# Editing a minibinder against a Tahibacter antitoxin

The target is an MbcA/ParS/Xre antitoxin family protein from Tahibacter, or possibly one domain of it.

Target sequence: MSAPPHQSNSAVLADLARQARTARGELQAAQEAFARRALTLYESLRIIDDSLVQLATHVLGNSVIASTWLCSRNHHLSQRTPLEVLMVGDREAVVNELMRLEHGVY

Starting binder: MSELDREAADELARLAERYARGDPSAIDEAAEYARRQGLSPDEVARIGVEEGEVDPEFLMFVIRRLRRLRQ

Modelled complex:
Amino acid sequence: MSAPPHQSNSAVLADLARQARTARGELQAAQEAFARRALTLYESLRIIDDSLVQLATHVLGNSVIASTWLCSRNHHLSQRTPLEVLMVGDREAVVNELMRLEHGVY
Amino acid sequence: MSELDREAADELARLAERYARGDPSAIDEAAEYARRQGLSPDEVARIGVEEGEVDPEFLMFVIRRLRRLRQ
Repeated sequence: MSAPPHQSNSAVLADLARQARTARGELQAAQEAFARRALTLYESLRIIDDSLVQLATHVLGNSVIASTWLCSRNHHLSQRTPLEVLMVGDREAVVNELMRLEHGVY
Repeated sequence: MSELDREAADELARLAERYARGDPSAIDEAAEYARRQGLSPDEVARIGVEEGEVDPEFLMFVIRRLRRLRQ
């Protein structure tokens, strides 16, 4: 009376796992593209406000990290990105957050 | 993307989640892992940001620690 539904299901599960791996690959490609666009935006920001870019790179230790930070939501900025905060003219809030990070310990 | 980069990204992400849950030793573990794998601070930054979705502030702390280990 035993049916082997588990044998027939293993091929389906293998296919679903393959599809999931493909979907995760697509997400990771999007993350890589985001990081590269953040760097492009960061270089444009350097032209507009070189001293801020120098501070952010110094504090965060690396321009890849700094550019991503600039484009990432930040709970100290009410879930706005630092770039959005700069857009509305509040440069001081962004500098204050960088100074907090510079002096922070884990 | 290399399989080694994927493995590093996964480990950095796992440790970043431990840090987010309040375990600061995750920073030291990530820096030691990076040192043993021969990853430079720039490689940690690239892998963490581009491959792992790792919080940039966690990466900042890891890189600070890694630079001290490599003195």

Every structure and outcome here is a model's prediction, plausible but never checked by measurement.

## Glu51Thr and Glu57Phe

Binder Glu51, in helix 3, sits near the target's similarly charged Glu32. Binder Glu57, in helix 4, hydrogen-bonds to target Trp69 and touches Leu101, with Glu97 nearby. Replacing both is computed to be strongly unfavorable, so the starting design remains the current lead. The model cannot place this variant reliably, leaving the cause unclear.

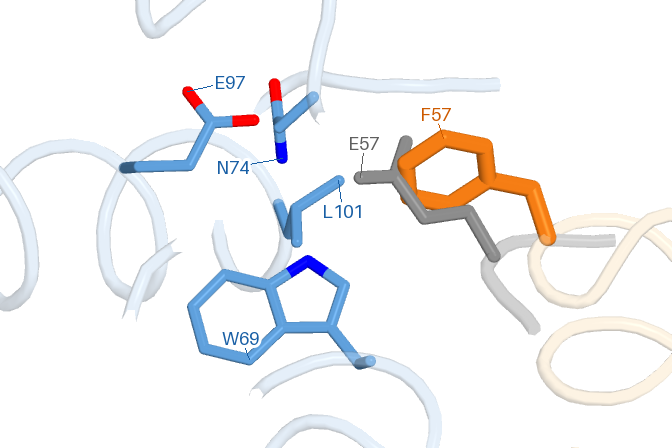
Glu57Phe near target Trp69, Glu97 and Leu101, with the old side chain gray, the new one orange and target residues blue. The close-ups each come from a single predicted structure, whose polar contacts are dashed; the discussion ignores those that don't recur across predictions.

## Glu51Gln and Ile63Val

Glu51 is again replaced near target Glu32, and Ile63, which rests against target Ile65 from helix 4, is shortened. The pair is computed to be strongly favorable and becomes the current lead. Val63 still meets Ile65, while the backbones of binder Gln51 and Glu50 hydrogen-bond to target Gln31 and Gln28, respectively. Relief of charge repulsion may contribute, though neither edit is tested alone.

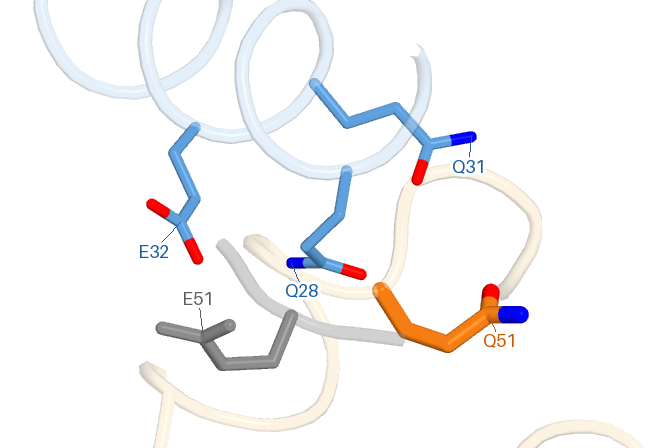
Glu51Gln beside target Gln28, Gln31 and Glu32.

## Ile27Asn and Leu59Ile

Ile27, in binder helix 2, lies against target Tyr106, and Leu59, in helix 4, against target Ile65. These edits are computed to be very unfavorable. Ile59 keeps its partner, but Asn27 makes no lasting contact. A small polar amide probably covers the aromatic ring poorly.

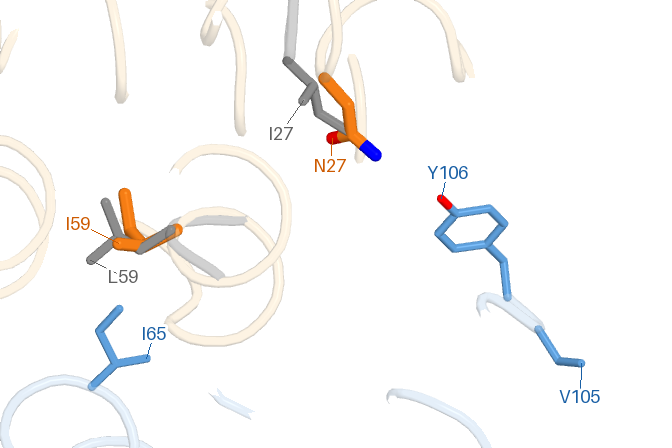
Leu59Ile and Ile27Asn with target Ile65, Val105 and Tyr106.

## Pro24Arg and Glu50Ala

Binder Pro24 also touches target Tyr106, while Glu50 leans on target Glu32 despite their shared charge. The result is computed to be unfavorable. Arg24 keeps the ring contact and bonds to the backbone of target Val105. Ala50 retains the backbone bond to Gln28 but leaves Glu32, and binder Glu57 loses its bond to Trp69. Those losses may outweigh any relief of repulsion.

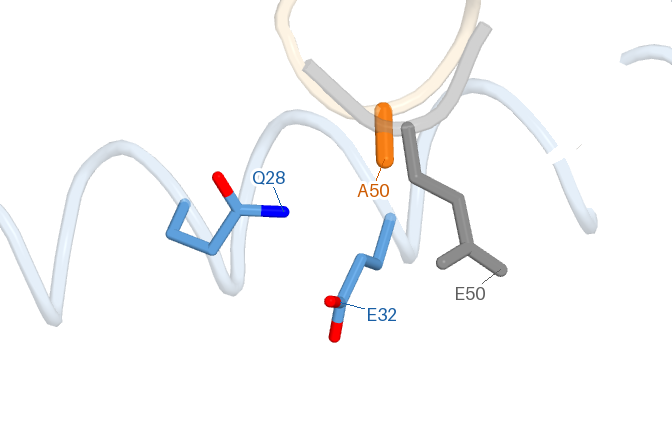
Glu50Ala beside target Gln28 and Glu32.

## Ala45Pro and Glu50Val

Both sites lie in helix 3, where Ala45 touches target Ile65 and Glu50's backbone bonds to target Gln28. This variant is computed to be highly unfavorable. Pro45 adds contact with target Asn62 and Val64, but the Gln28 bond disappears, as does binder Asp42's bond to Asn62. Proline and valine both suit helices poorly and may distort this one.

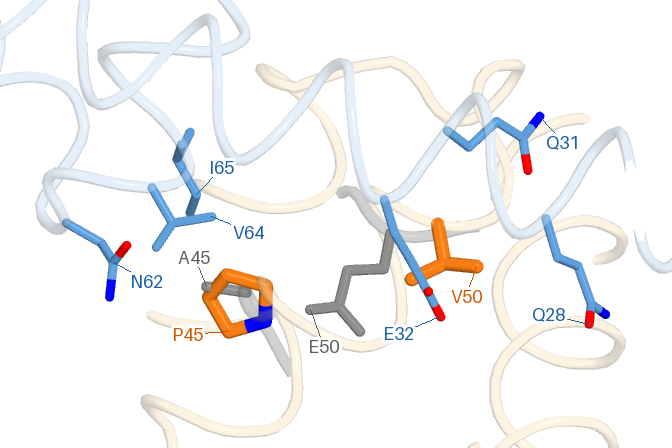
Glu50Val and Ala45Pro with target Gln28, Glu32, Asn62, Val64 and Ile65.

## Gln51Ser and Arg67His

Gln51's backbone bonds to target Gln31, and Arg67, in helix 4, bonds to the backbone of target Gly61. The change is computed to be roughly neutral, and the current lead stays. Ser51 only grazes Gln28 and Gln31, and His67 finds no stable partner, suggesting that neither bond is essential.

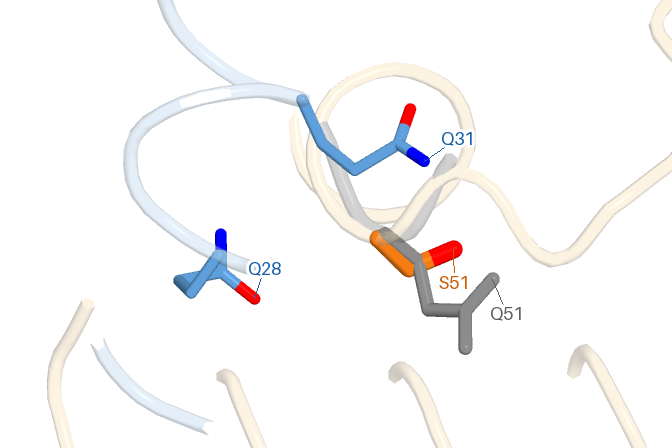
Gln51Ser beside target Gln28 and Gln31.

## Arg65Gln and Arg70Asn

In binder helix 4, Arg65 just brushes target Tyr106, and Arg70 has no consistent target contact. Replacing them is computed to be favorable, and both edits enter the current lead. Gln65 hydrogen-bonds to Tyr106, while Asn70 stays unengaged and binder Glu57 loses a bond to target Asn74. The shorter amide's new bond is a plausible reason, although the pair also lowers the binder's positive charge.

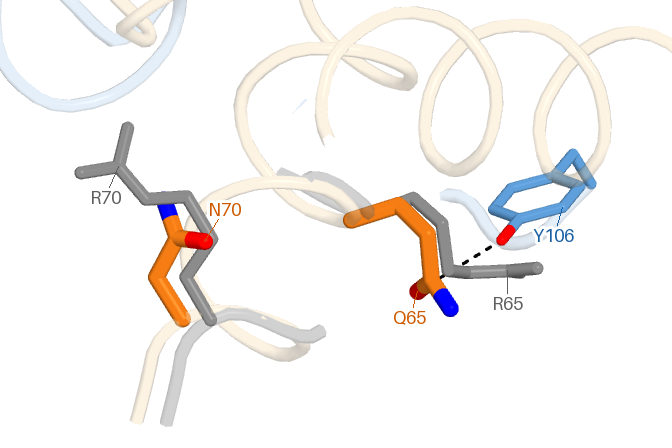
Arg65Gln and Arg70Asn, shown with target Tyr106.

## Met60Arg and Val63Ile

Binder Met60 nestles among target Val59, Leu60 and Leu101, and Val63 touches target Ile65. The combination is computed to be sharply unfavorable. Arg60 gains backbone hydrogen bonds and a salt bridge to target Glu102, and Ile63 adds contact with Gly61, but binder Arg64 loses its bond to Val59. Burying a charge in this nonpolar patch may be costly, though restoring Ile63 could also matter.

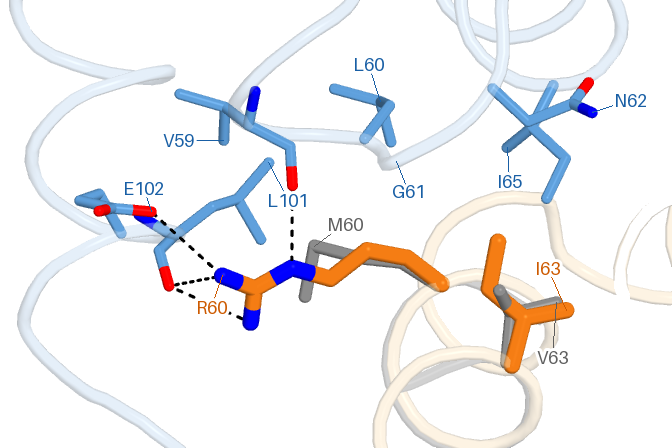
Met60Arg and Val63Ile with target Val59, Leu60, Ile65, Leu101 and Glu102.

## Ala45Val and Glu50Asp

Ala45, against target Ile65, grows, while Glu50, against target Glu32, shortens. Together they are computed to be markedly unfavorable. Asp50 keeps the same partners and Val45 also reaches Asn62 and Val64, yet binder Asp42 and Asp28 lose their bonds to Asn62 and Tyr106. Extra bulk at 45 may shift the binder.

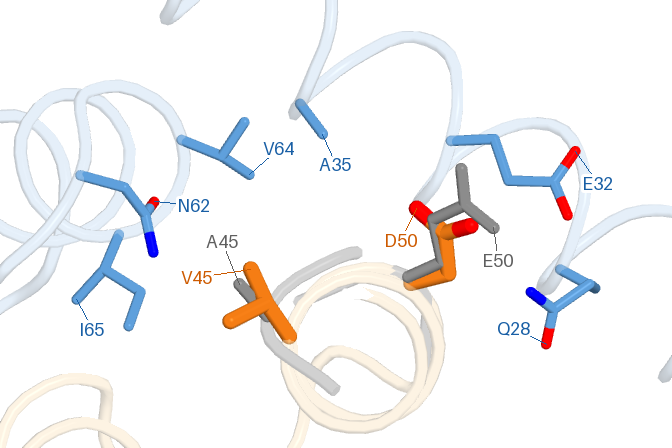
Glu50Asp and Ala45Val with target Gln28, Glu32, Asn62, Val64 and Ile65.

## Ile27Met and Phe61Glu

Binder Ile27 touches target Tyr106, and Phe61, in helix 4, covers the target's last residues, Gly104, Val105 and Tyr106. The outcome is computed to be unfavorable. Neither new residue holds a contact, and binder Pro24 and Asp28 also let go of Tyr106. The target's tail probably needs a nonpolar cradle, which glutamate cannot supply.

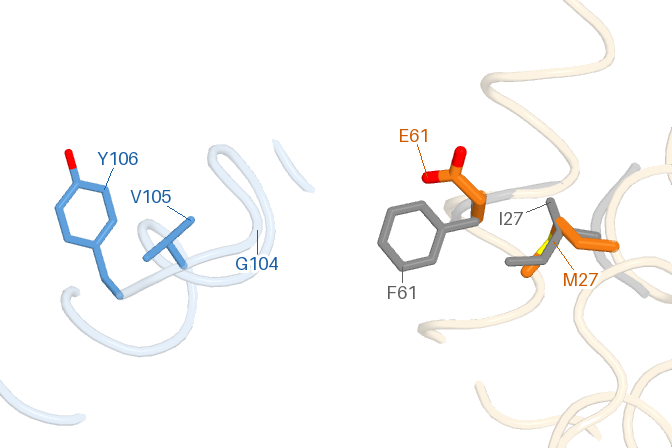
Phe61Glu and Ile27Met with target Gly104, Val105 and Tyr106.

## Ala45Ile and Val49Tyr

On helix 3, Ala45 meets target Ile65, and Val49 meets target Val64 and Thr68. Enlarging both is computed to be strongly unfavorable. No dependable binding arrangement emerges, so crowding between the helices is only a guess.

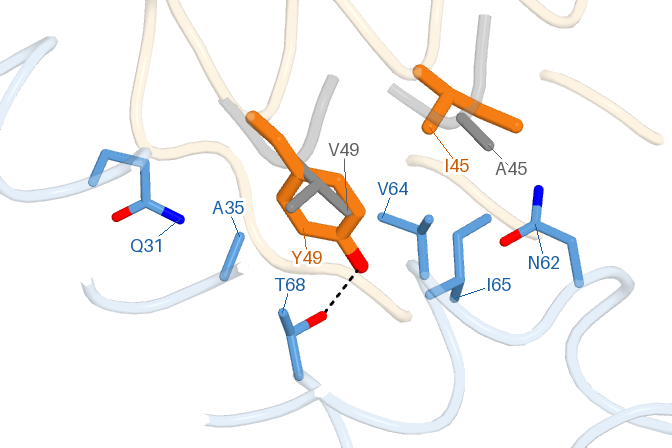
Val49Tyr and Ala45Ile with target Ala35, Val64, Ile65 and Thr68.

## Ile27Val and Pro41Val

Ile27 rests on target Tyr106, and Pro41, in helix 3, skims target Asn62. This pair is computed to be favorable and is carried into the current lead. Val27 keeps the ring contact that asparagine and methionine lacked. Val41 has no lasting partner, but binder Ala45 now reaches Asn62 and Val49 reaches Ile65, so helix 3 may sit more snugly. Either edit could be responsible.

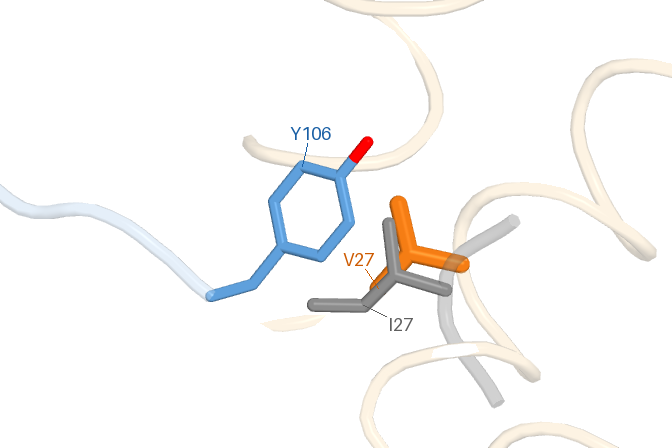
Ile27Val beside target Tyr106.

## Gln51Glu and Glu57Asp

In the current lead, Gln51 lightly touches target Gln28 and Gln31, while Glu57 forms a salt bridge with target Arg100 and contacts Leu101. These edits are computed to be unfavorable. Glu51 bonds to Gln28 but again puts negative charge near Glu32. Asp57 only grazes Trp69 and Leu101, and is apparently too short for the salt bridge. Both effects may count.

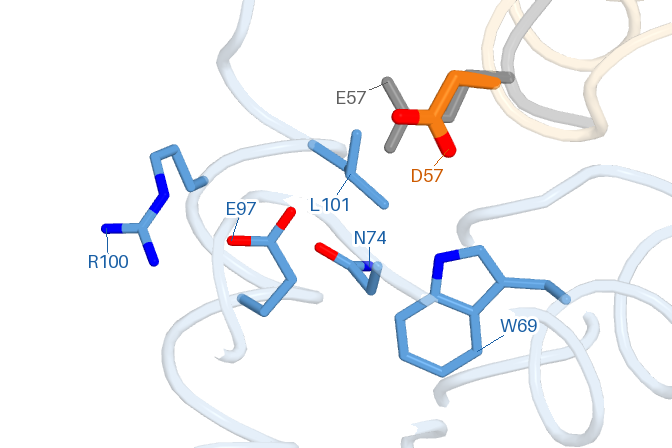
Glu57Asp with target Trp69, Arg100 and Leu101.

## Tyr19Phe and Arg64Tyr

Tyr19, in helix 1, has slight contact with target Tyr106. Binder Arg64 bonds to the backbones of target Val59 and Leu101 and lies against Glu102. The variant is computed to be very unfavorable, and its position on the target is uncertain. Tyrosine probably cannot match arginine's ability to donate hydrogen bonds to separate backbone carbonyls.

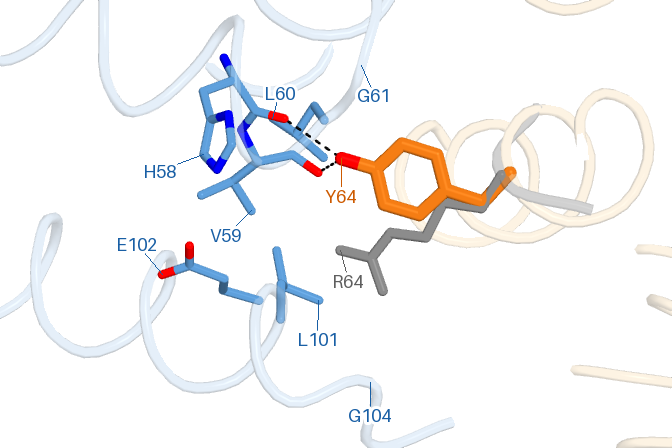
Arg64Tyr with target Val59, Leu101 and Glu102.

## Asp42Leu and Arg46Phe

In helix 3, Asp42 hydrogen-bonds to target Asn62, and Arg46 brushes target Val64. Making both nonpolar is computed to be highly unfavorable. Phe46 settles against target Leu39 and Val64, but Leu42 cannot keep the bond, and binder Ala45 and Val49 part from Asn62 and Ile65, respectively. The added nonpolar contact seems not to repay the disturbance.

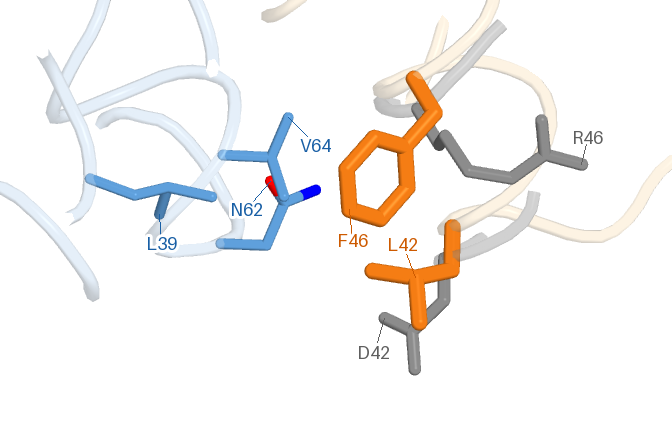
Arg46Phe and Asp42Leu with target Leu39, Asn62 and Val64.

## Glu57Leu and Leu59Gly

Binder Glu57 pairs with target Arg100, and Leu59 lies against target Ile65. Their replacement is computed to be heavily unfavorable, and the model settles on no reliable complex. Leucine cannot form the salt bridge, and glycine removes a nonpolar side chain while loosening the helix, so either may be the cause.

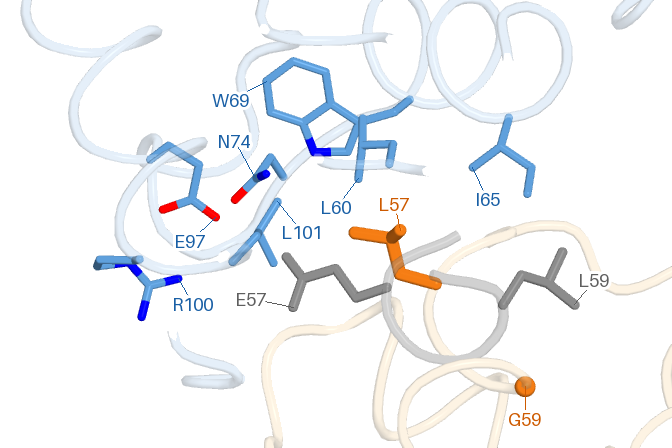
Glu57Leu and Leu59Gly with target Ile65, Arg100 and Leu101.

## Ala45Gln and Arg64His

Ala45 touches target Asn62 and Ile65, and Arg64 bonds to the target backbone at Val59 and Leu101. This variant is computed to be strongly unfavorable. Gln45 keeps only Ile65, His64 holds no contact, and binder Asp42 and Glu50 lose their hydrogen bonds. Histidine probably lacks the reach, and glutamine may displace helix 3.

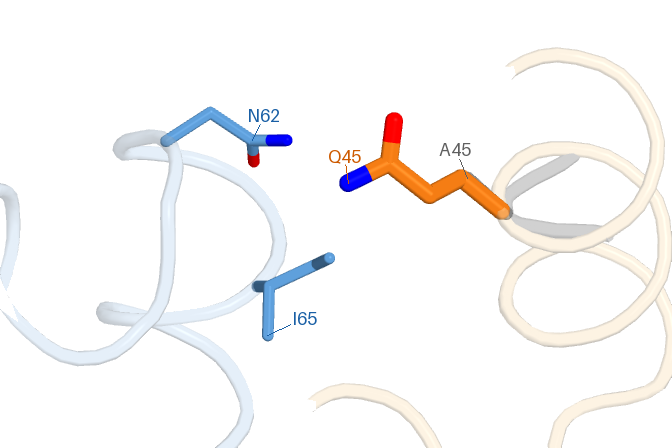
Ala45Gln with target Asn62 and Ile65, with the old binder overlaid on the new pose.

## The overall best design

The best design carries Ile27Val, Pro41Val, Glu51Gln, Ile63Val, Arg65Gln and Arg70Asn. Relative to the start, it is computed to be strongly favorable, with a confidently modelled interface.

Final binder: MSELDREAADELARLAERYARGDPSAVDEAAEYARRQGLSVDEVARIGVEQGEVDPEFLMFVVRQLRRLNQ

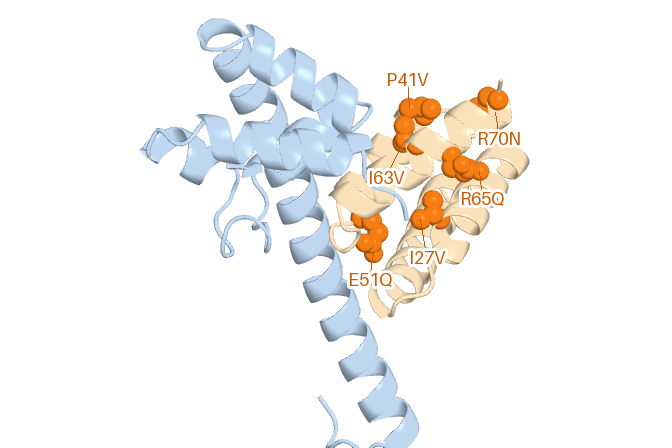
The final complex, with the target pale blue, the binder pale orange and side chains that differ from the start as orange spheres.

## What the target wants

Because the edits came in pairs, these preferences are inferred. The predictions favor a nonpolar core, with binder Ala45, Val49, Leu59 and Val63 around target Ile65, and Met60 against target Val59, Leu60 and Leu101. They also favor enclosing target Tyr106 with Pro24, Val27 and Phe61, supported by hydrogen bonds from Asp28 and Gln65.

Among the binder's polar residues, they favor Asp42 for target Asn62, the full reach of Glu57 for Arg100, and Arg64 for the target backbone. Position 51 does best uncharged, although Glu50 is worth keeping despite its closeness to target Glu32. Arg67 appears more dispensable.

The predictions argue against anything larger than alanine at 45, bulk at 49, charge at 60 or 61, and rings at 64. Extra contacts at an edited position offer little assurance when the surrounding interface loses its own.